Engineer: The target is a BrnT family toxin from Nostocales, and the binder is an antibody Fv, with each chain numbered sequentially from its first residue.

Target sequence: MLESVNGFDWDKGNSAKCWNRVSKEEIEYLFQQSGVLIAPDIKHSQDEDRYLAIGISSQQKYIFVAFTLRNKQDEILIRPISARYMRDTEVQKYGQNFPKT

Starting heavy and light chains: VH: EVQLVESGGSVVQPGRALRLSCAASGITFNNNYEYWVRQAPGKGLEWLGYINDLLDDIYYADSVKGRFTISRDNSKNTLYLQMNSLRIEDTAVYYCAKSVFNLKSSDFFRHVWGQGTTVTVSS VL: QSVLTQPRSVSGSPGQSVTISCTGTSSDVGNLRHVSWYQQHPGKAPKFMIYDVYRDPSGVPDRFSGSKSGNTASLIISGLQAEDEADYYCSSLAGSTGYVFGGGTQLTVL

Computed backbone of the complex, before any changes:
Amino acid sequence: MLESVNGFDWDKGNSAKCWNRVSKEEIEYLFQQSGVLIAPDIKHSQDEDRYLAIGISSQQKYIFVAFTLRNKQDEILIRPISARYMRDTEVQKYGQNFPKT
Amino acid sequence: EVQLVESGGSVVQPGRALRLSCAASGITFNNNYEYWVRQAPGKGLEWLGYINDLLDDIYYADSVKGRFTISRDNSKNTLYLQMNSLRIEDTAVYYCAKSVFNLKSSDFFRHVWGQGTTVTVSS
Amino acid sequence: QSVLTQPRSVSGSPGQSVTISCTGTSSDVGNLRHVSWYQQHPGKAPKFMIYDVYRDPSGVPDRFSGSKSGNTASLIISGLQAEDEADYYCSSLAGSTGYVFGGGTQLTVL
């Protein structure tokens, strides 16, 4: 029985695509932050369950990371699919349009 | 611990409107995906739609699209279901639910449901 | 009707194991989908039990587990107890339209 999420699933299929835009260290740092915002990405879940993570990278920049969860050897791993820095307009919109109280 | 409490269910006539509320309490992480499910007497569960306030994303099941509206008041931490043009087949117990992510816990992903509020549409 | 097919009922005696199946297509259940399971006692709200092969440890006994093979997800209940008598629903994301539930399975403990 799986107990928790146990790290990241990186291979040739996703690593170059992600790391060319946002470093491995920044992506992994995001998921360690207590303030990370995660939601199901239903509109992009046609072939698999997809999620979007939003927060601050180790370089203190806002990033988007699209990811899925994969079962491997009785572990659940985070598999990043794509990653990018937020544009300035998105950073402004995120701060103004999504704060919850 | 997240707790959800629905309210607003009543007996109404066909064609009328009714608004249901879902008040959330407790410490929540990733409080961005909320949805409604109903269960007609003696029947199974039917997903009605969701709101993801973070992504400005709202979606409705075909059975209620155009008649029901999901909304949220963040100042009151309350989810709403506005039901218009009610029909006899809308008679059901209505549940609100929320996805909760906590990647630092062994139960990293779960769904929390309220206890339900009953809507009866009859003439 | 739901696109997720569950048996209408299953039964078992105390101490035995039962399996409740949930079958869909590759897009509903397949290797890349995570199927959730809910328990519902009469007159009560559904209770979230399992995300894929993962249970909610804060309220779910160890005797409940999930598995998946091909296009079929399974809820496995070992060491049946009288309180396990309930309706059980599977759920998954069905393509682009949102979540669906299976039709439900009534478990009777003999």

Analyst: Structures and outcomes alike are computed by a prediction model; no experiment confirms them.

Engineer: The first mutant is heavy-chain p.Lys104Ser + light-chain p.Tyr54His + light-chain p.Gly95Asn. What do the old residues touch, and what happens?

Analyst: In CDR-H3, Lys104 hydrogen-bonds through its side chain to the backbone of target Gln32. Light-chain Tyr54, in CDR-L2, packs against target Leu2 and Ile76, while Gly95 only grazes Ser45 and Gln46. The mutant ranks level with the baseline, which stays. Ser104 merely brushes Leu2 and Glu3, His54 keeps Ile76 alone, and Asn95 finds no steady partner. Serine is probably too short to replace lysine's bond, yet the prediction shows no net cost.

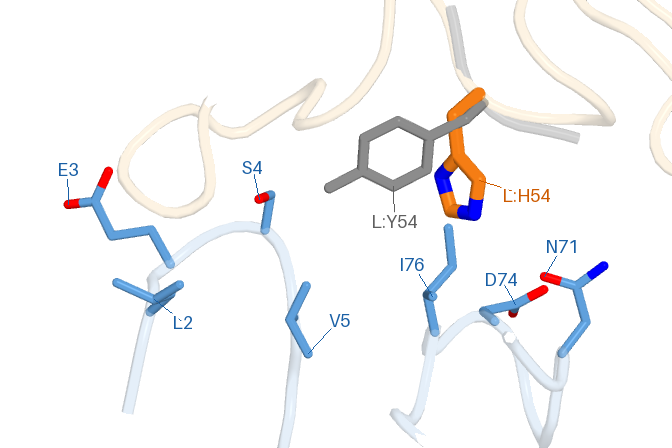
Light-chain p.Tyr54His near target Leu2, Val5 and Ile76, with the old side chain gray, the new one orange and the target blue. These views use one predicted model apiece and draw its polar contacts as dashes; the text counts only contacts that most of the models share.

Engineer: Next is heavy-chain p.Asp56Asn + heavy-chain p.Ser106Ile + light-chain p.Arg33Ala.

Analyst: Light-chain Arg33, in CDR-L1, has the most to lose: a salt bridge with target Asp49, side-chain hydrogen bonds to the backbone of Ser45 and Gln46, and packing on Glu48. Heavy-chain Asp56 and Ser106 lightly touch Lys93 and Ser4. Predicted affinity is lower, so the baseline stands. Ile106 gains a backbone pairing with Glu3, but Ala33 only skims Asp47 and Glu48. Alanine has neither charge nor polar side-chain groups, a likely contributor, though three mutations moved together.

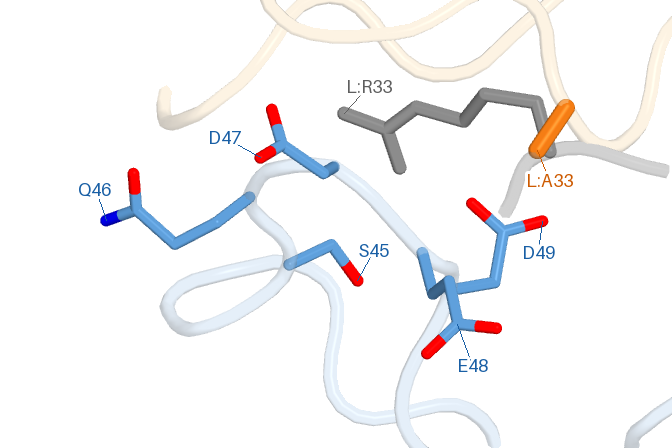
Light-chain p.Arg33Ala, with target Ser45, Gln46, Glu48 and Asp49.

Engineer: What about heavy-chain p.Lys104His + heavy-chain p.Ser106Lys + light-chain p.Ser96Gly?

Analyst: Lys104 still has its bond to the Gln32 backbone, Ser106 grazes Ser4, and light-chain Ser96 packs on Gln46. This mutant ranks better and becomes the baseline, carrying all three mutations. His104 hydrogen-bonds to the backbone of target Met1, Phe31 and Gln33 and packs on Met1, Gln32 and Gln33. Lys106 and Gly96 make only slight contacts. Histidine's polar aromatic ring can both bond and pack, which may explain the gain, though the mutations aren't separated.

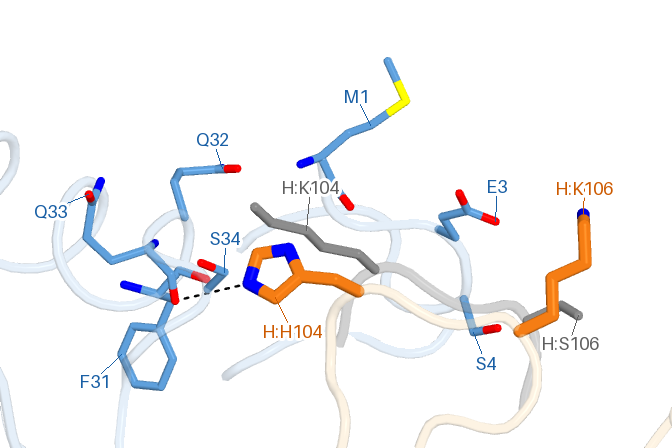
Heavy-chain p.Lys104His + p.Ser106Lys beside target Met1, Phe31, Gln32 and Gln33.

Engineer: Then heavy-chain p.Tyr33Arg + p.Tyr50Arg + p.Asn52Tyr.

Analyst: Tyr33, in CDR-H1, packs on target Pro40 and Ile42. In CDR-H2, Tyr50 packs on Ile42, and the Asn52 side chain bonds to the Pro40 backbone. The mutant ranks far worse and is dropped. Both arginines keep their packing, and Arg33 even adds a bond to the Pro40 backbone; Tyr52 trades its bond for packing on Ala39. Placing two positive charges against nonpolar Pro40 and Ile42 is plausibly costly, but the trial cannot apportion the loss.

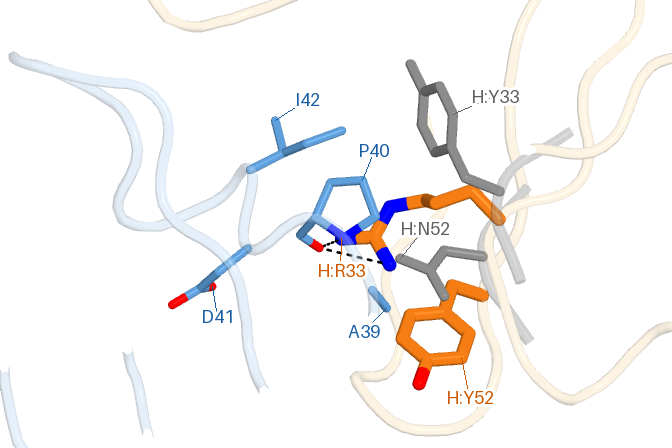
Heavy-chain p.Tyr33Arg and p.Asn52Tyr around target Ala39, Pro40 and Ile42.

Engineer: Does heavy-chain p.Phe101Met + light-chain p.His34Phe change anything?

Analyst: Phe101, in CDR-H3, packs on target Ile38 and Tyr51. Light-chain His34 packs on Asp49 and Leu69, bonds to Asp49 through its backbone, and reaches the Leu69 backbone with its side chain. Predicted affinity is essentially unchanged, and the baseline stays. Met101 holds both of its partners. Phe34 keeps the backbone bond and Leu69 but loses the side-chain bond. Both replacements remain large and nonpolar, which may be why they are tolerated.

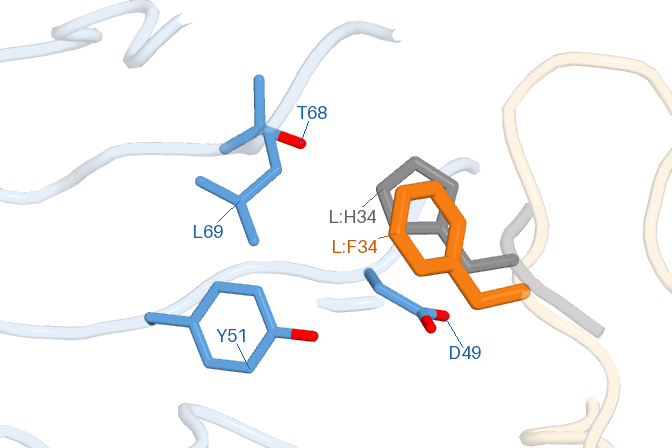
Light-chain p.His34Phe with target Asp49, Tyr51 and Leu69.

Engineer: Now heavy-chain p.Asn32Gly + heavy-chain p.Phe101Met + light-chain p.Gly95Ser.

Analyst: Heavy-chain Asn32 barely meets Ile38, Phe101 packs on Ile38 and Tyr51, and light-chain Gly95 skims Ser45 and Gln46. The mutant ranks better, so Gly32, Met101 and light-chain Ser95 join the baseline. Gly32 pairs backbone to backbone with Ile38, Met101 spreads over Ile38, Ala39, Pro40 and Tyr51, and Phe109 now packs on Tyr51 and Leu69. Ser95 has no steady contact. With no side chain in the way, glycine may let the backbones approach; the trial doesn't isolate it.

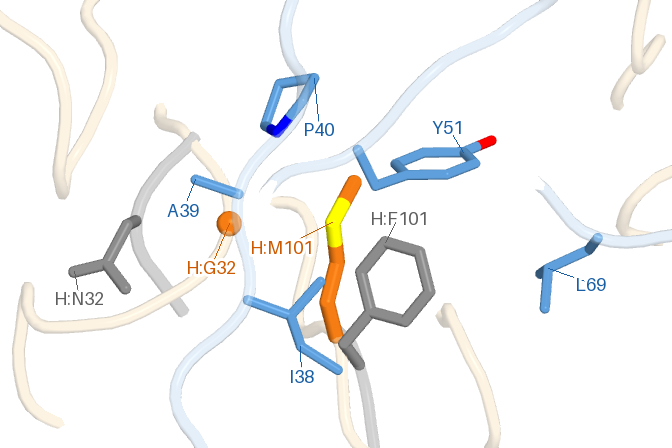
Heavy-chain p.Phe101Met + p.Asn32Gly along target Ile38, Ala39, Pro40 and Tyr51.

Engineer: And heavy-chain p.Gly32Leu + p.His104Asn + p.Lys106Ser?

Analyst: Gly32 has its backbone pairing with Ile38; His104 bonds to the backbone of Phe31 and Gln33 and packs on Gln32, Gln33 and Ser34; Lys106 brushes Glu3. The mutant ranks worse, leaving the baseline in place. Leu32 packs widely on the 38–40 strand and Tyr51 but loses the pairing. Asn104 keeps both bonds without the packing, and Ser106 touches only Ser4, lightly. Asparagine is smaller than histidine and has no ring, a probable part of the deficit.

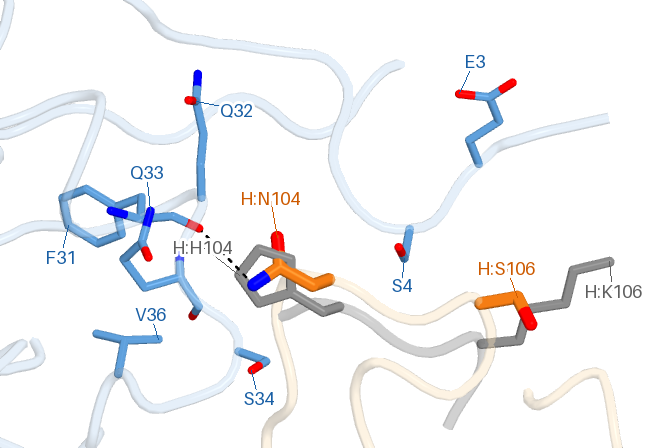
Heavy-chain p.His104Asn + p.Lys106Ser near target Phe31, Gln32, Gln33 and Ser34.

Engineer: Next, heavy-chain p.Ser105Gln + heavy-chain p.Lys106Tyr + light-chain p.Leu32Asn.

Analyst: The two heavy-chain residues only graze the target's Glu3 region. Light-chain Leu32 packs on Glu48 and Arg70 and pairs with the Asp49 backbone. Predicted affinity is about equal, so nothing carries forward. Gln105 and Tyr106 have no steady contacts. Light-chain Asn32 retains the pairing and adds bonds to Glu48, Thr68 and the Leu69 backbone, while His34 loses its own bond to Leu69. Polar asparagine seems to exchange packing for hydrogen bonds, with no net benefit.

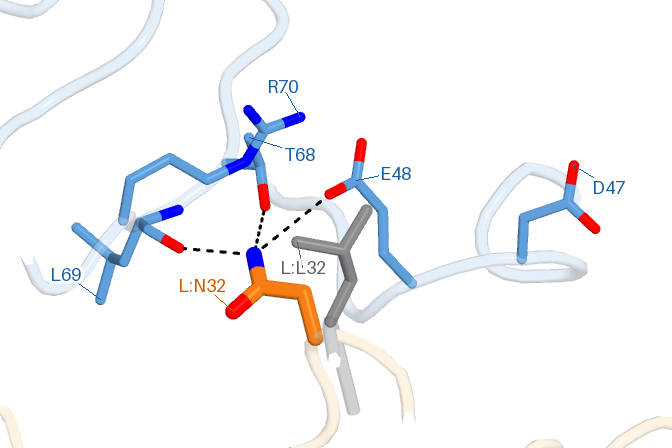
Light-chain p.Leu32Asn with target Glu48, Thr68, Leu69 and Arg70.

Engineer: How does heavy-chain p.Leu55Gln + heavy-chain p.Lys106Asn + light-chain p.His34Leu fare?

Analyst: Leu55, in CDR-H2, packs on target Asp41 and Leu52, and Lys106 brushes Glu3. Light-chain His34 bonds to Asp49, Tyr51 and the Leu69 backbone, and packs on Asp49 and Leu69. The mutant ranks far worse; the baseline holds. Gln55 loses its contacts, Asn106 only skims Leu2, Leu34 keeps just Asp49, and the whole binder shifts on the target. Leucine offers neither histidine's polar groups nor phenylalanine's aromatic bulk, which may matter, but Gln55 could be equally responsible.

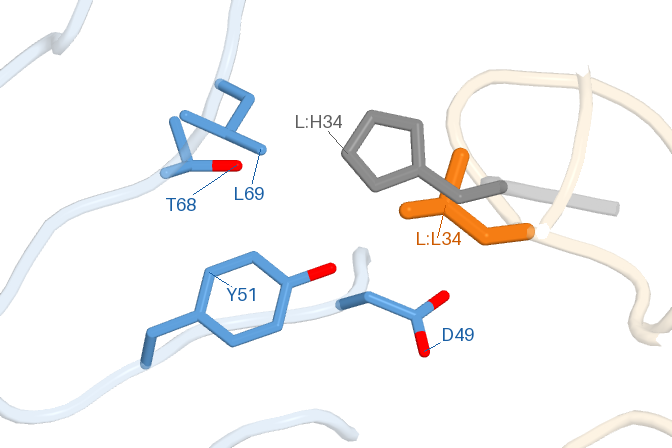
Light-chain p.His34Leu beside target Asp49, Tyr51 and Leu69.

Engineer: Then heavy-chain p.Met101Phe + p.His104Lys + p.Lys106Ser, which restores three starting residues.

Analyst: Met101 covers Ile38, Ala39, Pro40 and Tyr51, His104 has its bonds and packing around Phe31 to Ser34, and Lys106 grazes Glu3. Predicted affinity is lower, and the baseline remains. Phe101 gives up Ala39 and Pro40, Lys104 interacts with Gln32 alone, and Ser106 barely meets Leu2 and Ser4. Lysine lacks the ring that lets histidine pack broadly, one likely factor among the three.

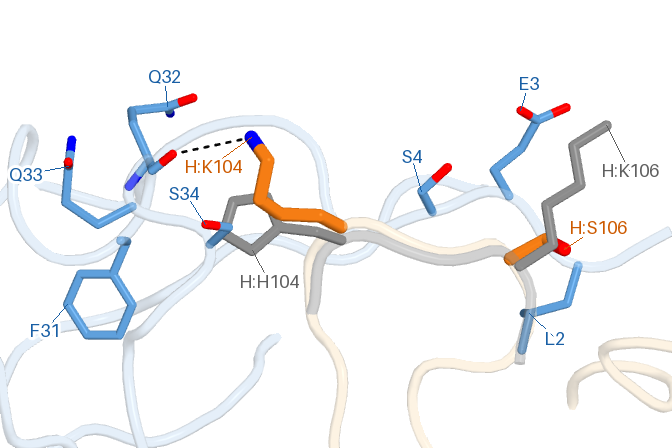
Heavy-chain p.His104Lys + p.Lys106Ser around target Phe31, Gln32, Gln33 and Ser34.

Engineer: Now heavy-chain p.Tyr33Phe + heavy-chain p.Met101Pro + light-chain p.Pro57Glu.

Analyst: Tyr33 packs on Pro40, Met101 spans the 38–40 strand and Tyr51, and light-chain Pro57 is away from the target. The mutant ranks about the same, so the baseline is kept. Phe33 still packs on Pro40, Pro101 keeps only Ile38, and Glu57 remains uninvolved. Asn30 gains contacts with target Asn97, which might offset some losses. Phenylalanine preserves the aromatic ring, suggesting that tyrosine's hydroxyl is dispensable here.

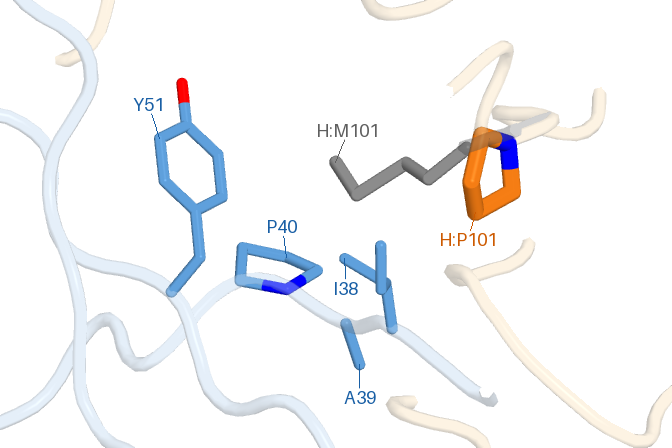
Heavy-chain p.Met101Pro with target Ile38, Ala39, Pro40 and Tyr51.

Engineer: What of heavy-chain p.Tyr33Asp + p.Tyr59His?

Analyst: Tyr33 packs on Pro40, and Tyr59, in CDR-H2, lightly touches Ile42 and Lys43. This mutant ranks far worse and is set aside. Asp33 still reaches Pro40, but His59 loses steady contact and Phe109 comes away from Tyr51 and Leu69. A small, negatively charged aspartate is probably a poor match for nonpolar Pro40, though the His59 change is not separated.

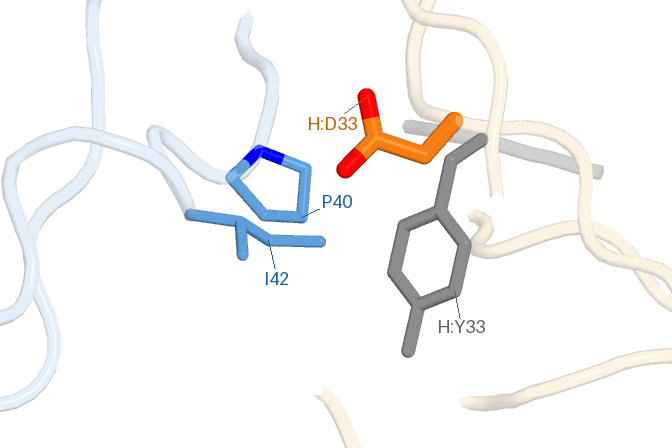
Heavy-chain p.Tyr33Asp near target Pro40 and Ile42.

Engineer: And heavy-chain p.Gly32Asn + p.His104Lys?

Analyst: These replace the Ile38 backbone pairing of Gly32 and the bonds and packing of His104. The mutant ranks worse, so both baseline residues stay. Asn32 only grazes Ile38 and Ala39, and Lys104 packs on Gln32 without a hydrogen bond. Met101 also loses Ala39 and Pro40. Asparagine's side chain may hinder the close backbone approach that glycine permits, but the two mutations share the blame.

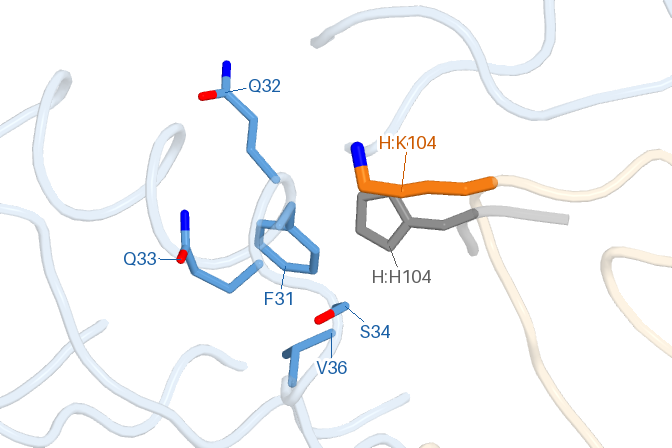
Heavy-chain p.His104Lys beside target Phe31, Gln32, Gln33 and Ser34.

Engineer: Next comes heavy-chain p.Asn31Phe + p.His104Ala + p.Phe109Leu.

Analyst: Asn31 barely touches Ile38, His104 holds the Phe31–Ser34 stretch, and Phe109 packs on Ile38, Tyr51 and Leu69. The mutant ranks far worse, and the baseline stands. Phe31 gains broad packing, including Leu37, Ile54 and Tyr94, yet Ala104 touches nothing steadily, Leu109 only grazes Pro40, and Gly32 loses its pairing. Alanine is too small and nonpolar to do histidine's job, a plausible share of the drop.

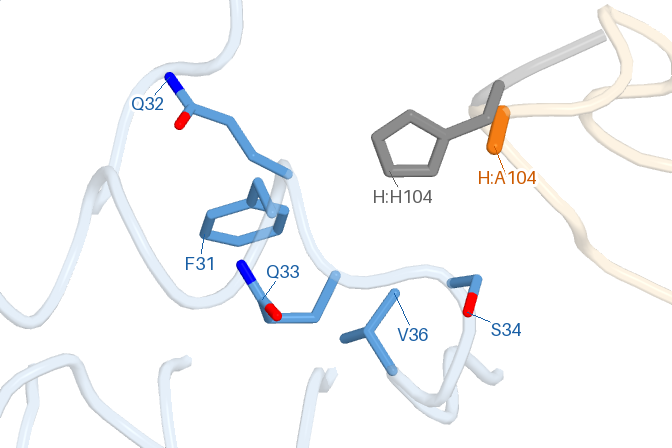
Heavy-chain p.His104Ala with target Phe31, Gln32, Gln33 and Ser34.

Engineer: Then heavy-chain p.Tyr50Thr + p.Phe108Met.

Analyst: Tyr50 packs on Ile42, and Phe108, in CDR-H3, packs on Val5, Leu69 and Ile76. Predicted affinity is higher, and both mutations enter the baseline. Thr50 hardly meets Ile42, while Met108 packs on Ser4, Val5 and Ile76. His104 regains Met1, and the Lys106 backbone bonds to Ser4, although light-chain His34 loses contacts. Methionine is flexible and nonpolar, so it may suit this patch, but the pair cannot be untangled.

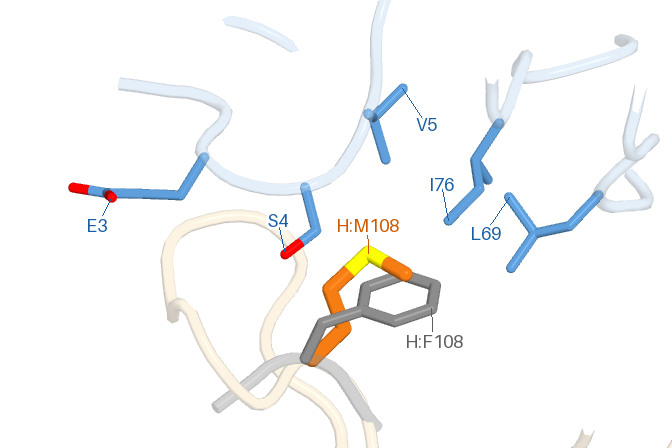
Heavy-chain p.Phe108Met against target Ser4, Val5, Leu69 and Ile76.

Engineer: And heavy-chain p.Asn30Ser + light-chain p.Tyr54Ser?

Analyst: Asn30 grazes Leu37 and Asn97, and light-chain Tyr54 packs on Ile76. The mutant ranks level with the baseline, so neither mutation is adopted. Ser30 still brushes Leu37, but Ser54 has no steady contact. Serine is too small to replace tyrosine's packing, which therefore seems to contribute little to the prediction.

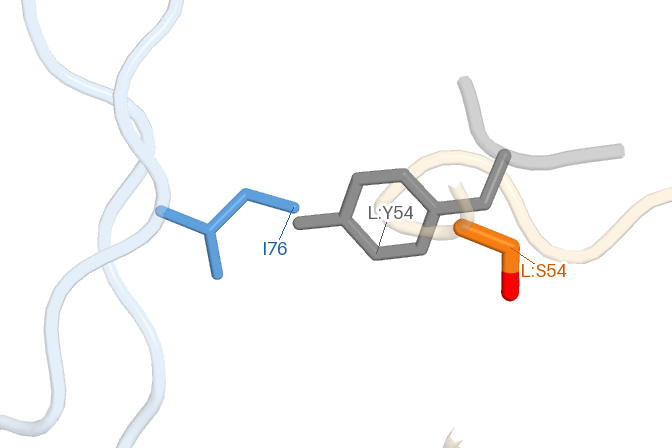
Light-chain p.Tyr54Ser near target Ile76.

Engineer: Which design finishes on top?

Analyst: The mutant with Thr50 and Met108 is the overall best, and it ranks far better than the start. It carries heavy-chain p.Asn32Gly + p.Tyr50Thr + p.Phe101Met + p.Lys104His + p.Ser106Lys + p.Phe108Met and light-chain p.Gly95Ser + p.Ser96Gly. Whether it really binds is unknown.

Final heavy and light chains: VH: EVQLVESGGSVVQPGRALRLSCAASGITFNNGYEYWVRQAPGKGLEWLGTINDLLDDIYYADSVKGRFTISRDNSKNTLYLQMNSLRIEDTAVYYCAKSVMNLHSKDMFRHVWGQGTTVTVSS VL: QSVLTQPRSVSGSPGQSVTISCTGTSSDVGNLRHVSWYQQHPGKAPKFMIYDVYRDPSGVPDRFSGSKSGNTASLIISGLQAEDEADYYCSSLASGTGYVFGGGTQLTVL

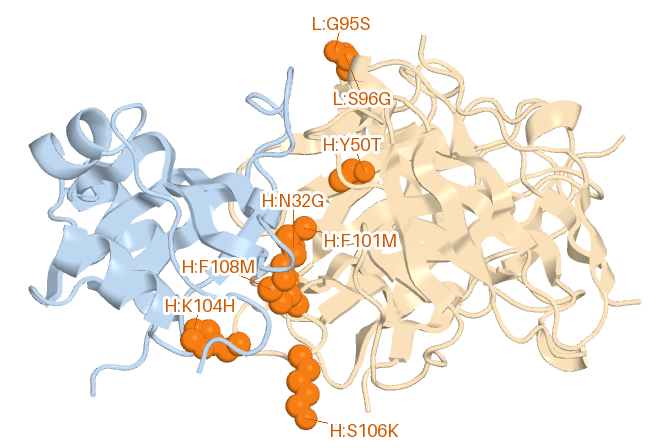
The whole final complex, target pale blue and binder pale orange, with side chains that differ from the start as orange spheres.

Engineer: So what does this target want from a binder?

Analyst: The predictions favor a heavy chain that fits two surfaces. Along the target's 37–40 strand and Tyr51, they favor glycine at 32, an aromatic residue at 33, and nonpolar side chains at 54, 55, 101 and 109. Arginine or aspartate at 33 appears only in mutants that rank far worse, whereas phenylalanine is tolerated. Methionine at 101 appears in the best design, but its separate benefit is unproven.

Around Met1–Val5 and Phe31–Ser34, they favor histidine at 104, able to bond and pack at once. Against that histidine, asparagine, lysine and alanine all rank lower, always alongside other mutations. Methionine suits 108 in the best design.

On the light chain, Arg33 fits the acidic, polar 45–49 loop, and losing it is best avoided. Position 34 accepts histidine or phenylalanine; leucine appears only in a much poorer mutant. Light-chain position 54 looks forgiving, since histidine and serine both leave the ranking level. The broad caution is against charge facing Pro40 and against small side chains at heavy-chain 104.